# Side chains at the interface of a PurS minibinder

The starting design is a 67-residue helical minibinder that lays its second and third helices against PurS, a subunit of phosphoribosylformylglycinamidine synthase.

Target sequence: MYKAKLHIKFKEGVLDPQGNAVKNALKNLGFVNVNSVRIGKLVEIELDCDNVDQAKEELKSMCDKLLANPVTESYEIVSLEEIK

Starting design: SIEELAIAGYELLGNAPEDETSDALREFFRIFVDIARNSSDEVERIVGRKGAVNTLEYYEFVERVQQ

This is the structural model for those sequences.
Amino acid sequence: MYKAKLHIKFKEGVLDPQGNAVKNALKNLGFVNVNSVRIGKLVEIELDCDNVDQAKEELKSMCDKLLANPVTESYEIVSLEEIK
Amino acid sequence: SIEELAIAGYELLGNAPEDETSDALREFFRIFVDIARNSSDEVERIVGRKGAVNTLEYYEFVERVQQ
């Protein structure tokens, strides 16, 4: 069994509405030196696979088909560890 | 339905201020509703519907942060 951690965030060049709103709010609270804020999703998935390469391939398919919106988002597999 | 979501979302986002964040949210919503309505591929329609819902969730977050 594998445990994966994925980051899903807006693509470069696409405005992050939540990040932009947080940046402005932080500036209003006195953190005027904040230049950018990006807000994404951490997705944790446990899956049964025979090996790590199969797990990576399945995770890419999950992101391409469902987890990441192909119009606005990109994804990254930030860790993939065998468990139990 | 997607049509009920579209009507509610266009009304909600239409009331948002004219700034770059709100403009991006309106554009995202329009694009995703179009995909959800018009794509011939069922998986793409699901992506569109989810994107449209997520866009409204992003707007709710933006409104809360601005208060």
């Amino acid at each position: 069994m594998y445990k994966a951690k994925l980051h899903i965030k807006f693509k470069e060049g696409v405005l992050d509405p939540q990040g932009n709103a947080v940046k402005n709010a932080l500036k209003n609270l006195g953190f005027v030196n904040v230049n950018s804020v990006r807000i994404g999703k951490l997705v944790e998935i446990e899956l049964d696979c025979d090996n790590v390469d199969q797990a990576k391939e399945e995770l890419k398919s999950m992101c391409d088909k469902l987890l990441a919106n192909p119009v606005t988002e990109s994804y990254e597999i930030v860790s993939l560890e065998e468990i139990k | 339905s997607i049509e009920e979501l579209a009507i509610a979302g266009y009304e909600l986002l239409g009331n948002a201020p004219e700034d770059e964040t709100s403009d991006a949210l309106r554009e995202f919503f329009r694009i995703f509703v179009d995909i959800a309505r018009n794509s011939s591929d069922e998986v793409e329609r699901i992506v569109g519907r989810k994107g449209a819902v997520n866009t409204l969730e992003y707007y709710e977050f933006v409104e809360r942060v601005q208060q």

All structures and outcomes here reflect how a prediction model sees the interface, and none comes from an experiment.

Binder helix 2 runs along a target loop and the start of the following helix. Its Glu20 and Ala24 rest on target Leu15, its Thr21 and Leu25 meet target Pro17, and its Phe28 and Phe32 reach toward a second target loop around Thr72. On helix 3, binder Val47 touches target Pro70, while binder Tyr58, Phe61, Val62 and Val65 follow the target helix from Pro17 to Val22.

Each candidate is made from the running best, initially the starting design, and is compared with it.

## Helix 3 opposite target Phe10 and Gln18

The first candidate is Y58D. Binder Tyr58 lies against target Phe10 and Gln18 and hydrogen-bonds to target Glu73. The substitution is predicted to be deleterious. The candidate cannot be placed on the target with confidence, so its contacts are unknown, although the result suggests that the starting design depends on something tyrosine supplies.

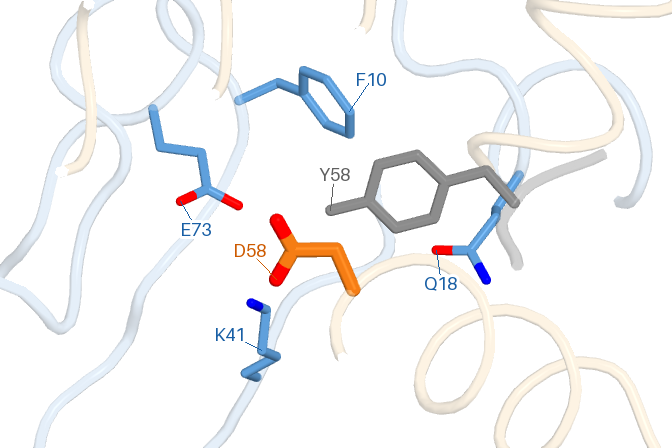
Y58D laid onto the earlier design's pose, with the old side chain in gray, the new one in orange, and target Phe10, Gln18, Lys41 and Glu73 in blue. In every panel, a dashed line is a polar contact in that particular model; some don't hold up in repeat predictions, and the text doesn't count them.

Y58F keeps the ring that meets target Phe10 and Gln18 and removes the hydroxyl that can bond to target Glu73. This too is a predicted loss, again without a reliable placement. Since a ring alone does not suffice, the hydroxyl probably matters in this background.

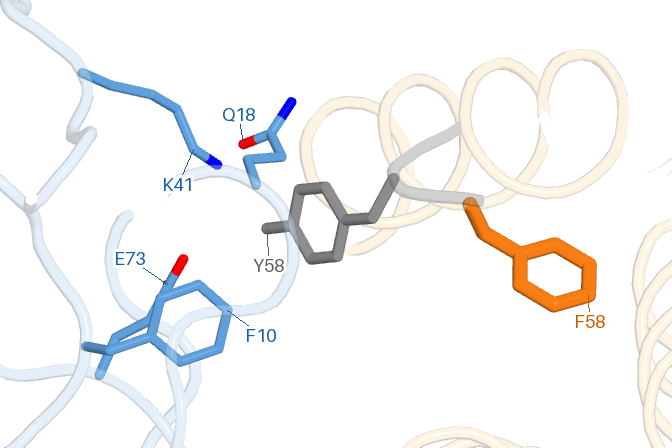
Y58F laid onto the earlier design's pose, beside target Phe10, Gln18, Lys41 and Glu73.

## Helix 2 across the target loops

F28Y+I31M changes two residues about a helical turn apart. Binder Phe28 contacts target Phe10, Val14, Pro17 and Thr72, whereas binder Ile31 only grazes target Val71. The pair gives a predicted gain and becomes the running best.

Binder Tyr28 keeps target Val14 and Pro17, gives up the other contacts, and hydrogen-bonds to the backbone of target Leu15. Binder Met31 settles against target Val71. Loops often leave backbone groups free to pair with a hydroxyl, and flexible methionine can reach farther than isoleucine. Either effect could explain the gain, and neither substitution is tested alone.

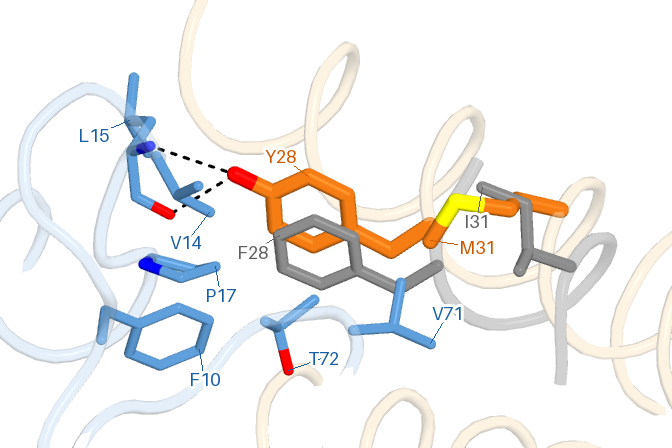
F28Y+I31M with target Phe10, Val14, Leu15, Pro17, Val71 and Thr72.

## Helix 3 near target Asn69 and Glu73

N54Q adds a methylene group to binder Asn54, which has no consistent contact with the target. It is predicted to be beneficial and is carried forward. Binder Gln54 forms a hydrogen bond to target Glu73, presumably because the longer side chain brings the same amide chemistry within reach.

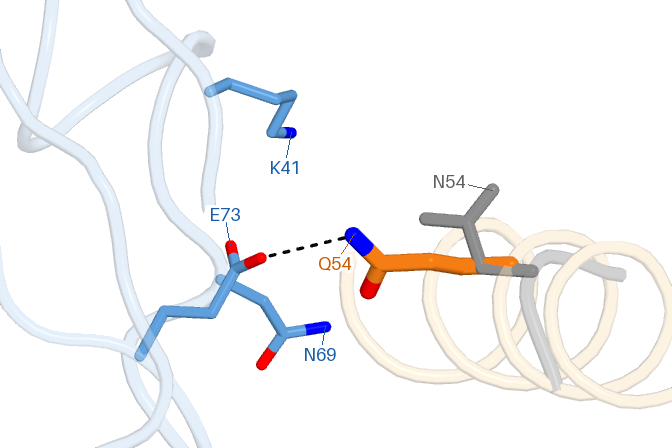
N54Q with target Lys41, Asn69 and Glu73.

G51A puts a methyl group on binder Gly51, which brushes target Asn69. The result is a large predicted loss. Alanine makes the same marginal contact, so the contacts do not explain it. Alanine usually suits a helix better than glycine, which leaves a lack of room at this spot as one possibility.

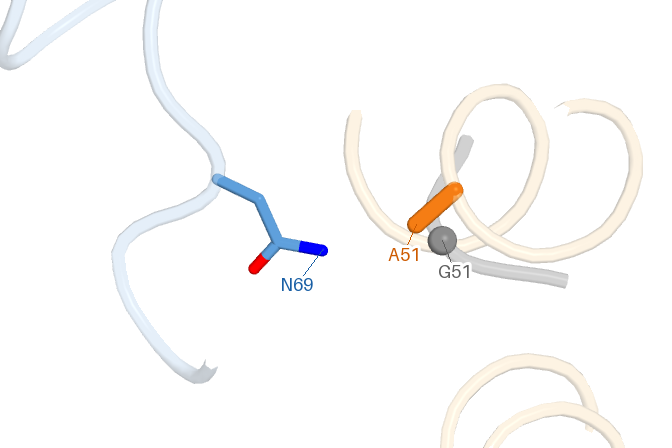
G51A beside target Asn69.

Y58D is next made in a binder that carries Tyr28, Met31 and Gln54. Its Tyr58 still lies against target Phe10 and Gln18 and bonds to target Glu73. Here the substitution brings a predicted gain, and Asp58 joins the running best.

The aspartate sits against target Gln18 and hydrogen-bonds to it. The contact with target Phe10 disappears, as do the bonds to target Glu73 from both binder positions 58 and 54. A carboxylate is a good partner for a glutamine amide, but that was equally true in the starting design. A plausible inference is that the intervening substitutions anchor the binder well enough to make tyrosine dispensable. The same substitution can have opposite effects in different backgrounds.

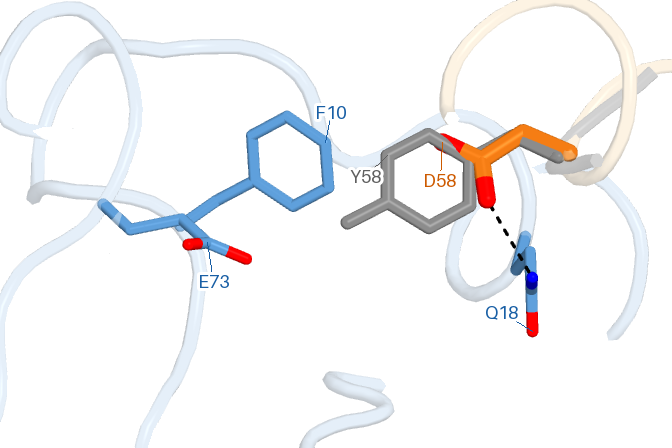
Y58D with target Phe10, Gln18 and Glu73.

## Around target Pro17 and the nearby loops

T21N replaces binder Thr21, which touches target Pro17 and hydrogen-bonds to target Asn20. It is predicted to be strongly deleterious. Asparagine retains both interactions and also packs against target Asn20, but binder Ala24 loses its contact with target Leu15. Fitting the amide may shift this end of helix 2, so that a contact added locally costs one a turn away.

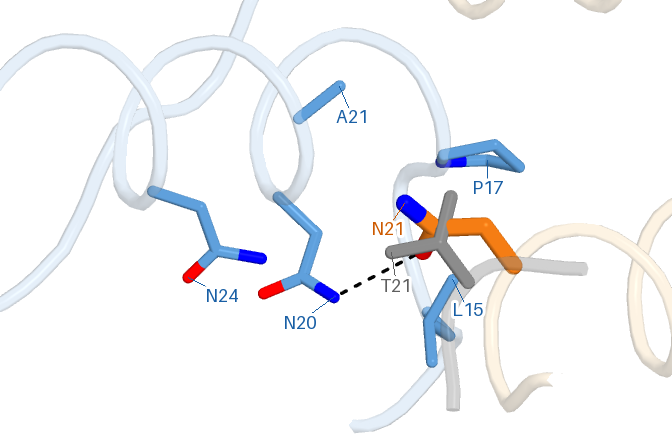
T21N with target Leu15, Pro17, Asn20, Ala21 and Asn24.

E20G+L25I alters binder Glu20, which rests on target Leu15, and binder Leu25, which rests on target Pro17. Together they produce a predicted loss. The glycine hardly reaches target Leu15, while the isoleucine maintains the contact with target Pro17. Both new residues favor helices less than those they replace, which may unsettle helix 2, but their shares of the loss cannot be separated.

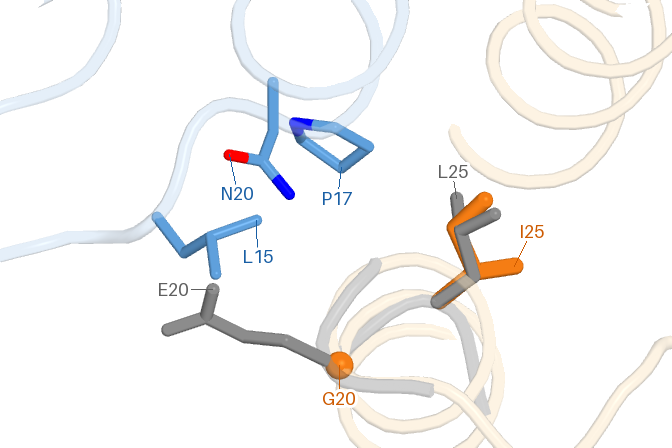
E20G+L25I with target Leu15, Pro17 and Asn20.

V62I enlarges binder Val62, seated on target Pro17 and Ala21, by one carbon. A large predicted loss follows. Isoleucine keeps those partners and adds target Gln18, while binder Val65 comes away from target Ala21. The extra bulk probably acts as a wedge between closely fitted helices.

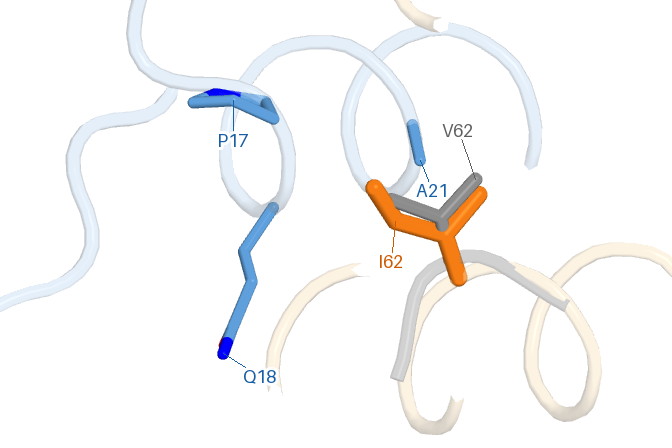
V62I with target Pro17, Gln18 and Ala21.

L25Y+F32Y places tyrosines at binder Leu25, next to target Pro17, and binder Phe32, which covers target Asn69, Val71 and Thr72. The combination is predicted to be strongly deleterious. No trustworthy arrangement of the complex emerges, so there are no new contacts to interpret. The ring at position 25 might be too large, or the hydroxyl at position 32 might be buried without a partner.

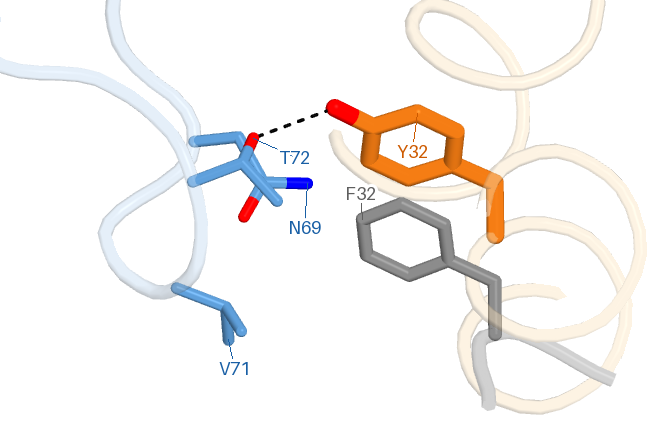
F32Y, from L25Y+F32Y, with target Asn69, Val71 and Thr72.

## The edges at target Lys41 and Leu15

Q54E turns the amide of binder Gln54 into a carboxylate. In the running best, this glutamine makes only glancing contact with target Lys41. The candidate shows a predicted loss. Binder Glu54 forms a salt bridge with target Lys41, but it also lies near the negative target Glu73, and binder Lys50 now approaches the positive target Lys41. These repulsions likely outweigh the attraction, so a salt bridge has to be judged along with its charged neighbors.

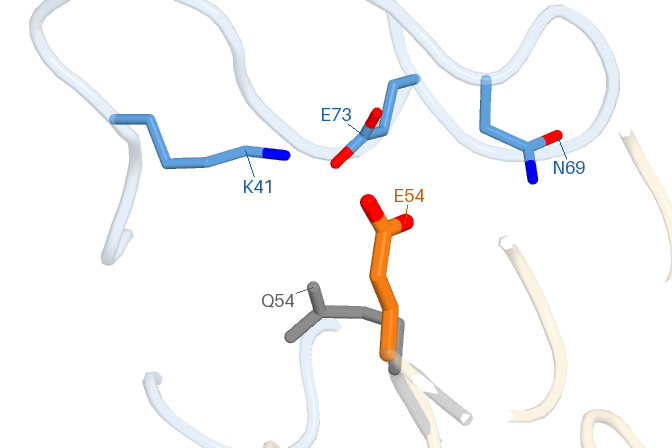
Q54E with target Lys41, Asn69 and Glu73.

A24W exchanges the methyl group of binder Ala24, in contact with target Leu15, for an indole ring system. This is predicted to be deleterious. Tryptophan lies on the same leucine and finds no further partner, so its bulk apparently offers little in return for the space it needs.

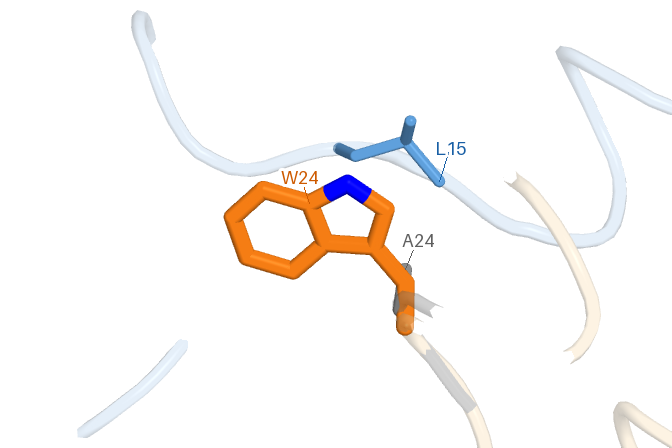
A24W beside target Leu15.

## The patch around target Val22 and the interface rim

V65R introduces a long, charged side chain at binder Val65, which sits on target Ala21 and Val22. The predicted loss is large. Arginine leaves target Ala21 and only skims target Val22. This small nonpolar patch seems to need a compact hydrophobic partner, and its side chains offer nothing to pair with a charge.

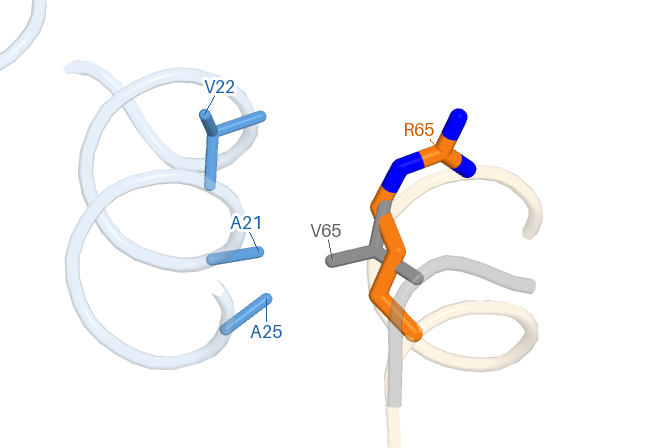
V65R with target Ala21, Val22 and Ala25.

Q54D puts a shorter, acidic residue in place of binder Gln54, at the fringe of target Lys41. The outcome is a predicted loss. Aspartate stays at that fringe without forming a salt bridge, and binder Lys50 again comes close to target Lys41. Both acids thus fall behind glutamine and produce the same approach of two lysines, suggesting that negative charge suits this position poorly at either length.

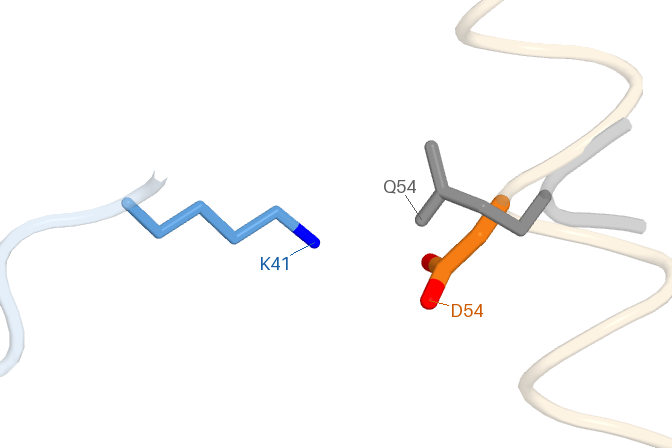
Q54D beside target Lys41.

F61R replaces binder Phe61, whose ring spans target Gln18, Val22 and Ile39. It is predicted to be strongly deleterious. Arginine retains only target Gln18, and binder Asp58 loses both its hydrogen bond and its packing with that residue. The ring appears to cover a hydrophobic patch and also to hold the neighboring polar interaction in place.

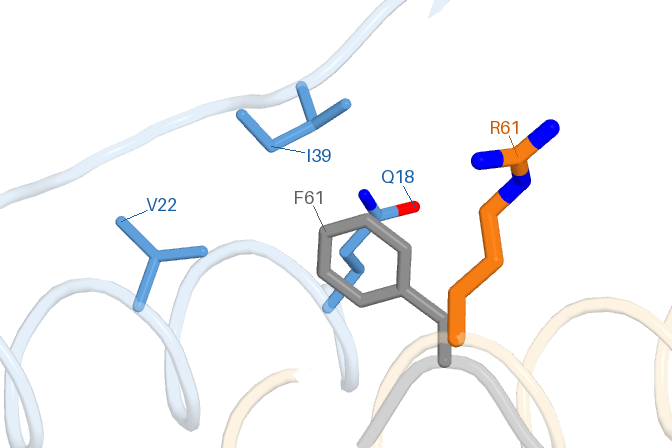
F61R with target Gln18, Val22 and Ile39.

E20R reverses the charge of binder Glu20, which leans on target Leu15. The substitution is predicted to be neutral, and the running best keeps glutamate. Arginine makes only faint contact with the leucine, so neither charge nor close packing seems critical here. By inference, the earlier loss with E20G+L25I owes more to glycine's flexibility or to the isoleucine than to the weakened contact.

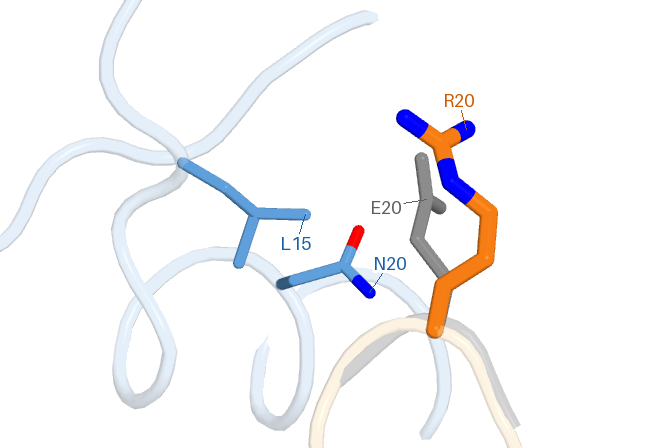
E20R with target Leu15 and Asn20.

F61D puts a small acid where binder Phe61 meets target Gln18, Val22 and Ile39. This gives a large predicted loss. Like arginine, aspartate touches only target Gln18, and binder Asp58 again loses its hold on that glutamine. Opposite charges of very different size do the same damage, which points to the missing hydrophobic ring as the likely cause.

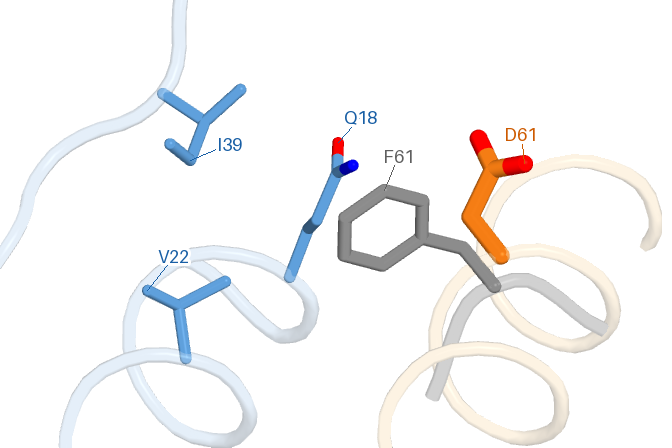
F61D with target Gln18, Val22 and Ile39.

## The whole interface

The best design overall carries F28Y+I31M+N54Q+Y58D. It represents a large predicted gain over the starting design, and its interface is modelled with confidence.

Final design: SIEELAIAGYELLGNAPEDETSDALREYFRMFVDIARNSSDEVERIVGRKGAVQTLEDYEFVERVQQ

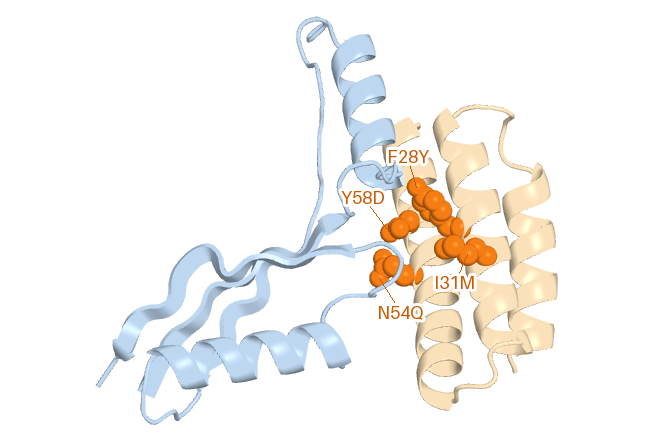
The final complex, with the target in pale blue, the binder in pale orange, and the side chains that differ from the start as orange spheres.

## What PurS asks of a binder

On binder helix 2, the predictions favor Tyr28 and Met31 as a pair. The tyrosine covers target Val14 and Pro17 while bonding to the backbone of target Leu15, and the methionine reaches target Val71. Around them, the favored binder keeps Thr21 bonded to target Asn20, a small Ala24, and nonpolar Leu25 and Phe32. Binder position 20 accepts either glutamate or arginine.

On binder helix 3, the predictions favor a hydrophobic ring at position 61 over target Val22 and Ile39, compact valines at positions 62 and 65, and glycine at position 51. Neutral glutamine is preferred at position 54, even though its hydrogen bond does not persist in the final design. Aspartate at position 58 pairs well with target Gln18, but is favored only in the background containing the other retained substitutions.

The predictions argue against charges at binder positions 61 and 65, acids at position 54, and added bulk at positions 21, 24, 51 and 62. On this surface, a new contact tends not to help when it displaces a neighbor or brings like charges together.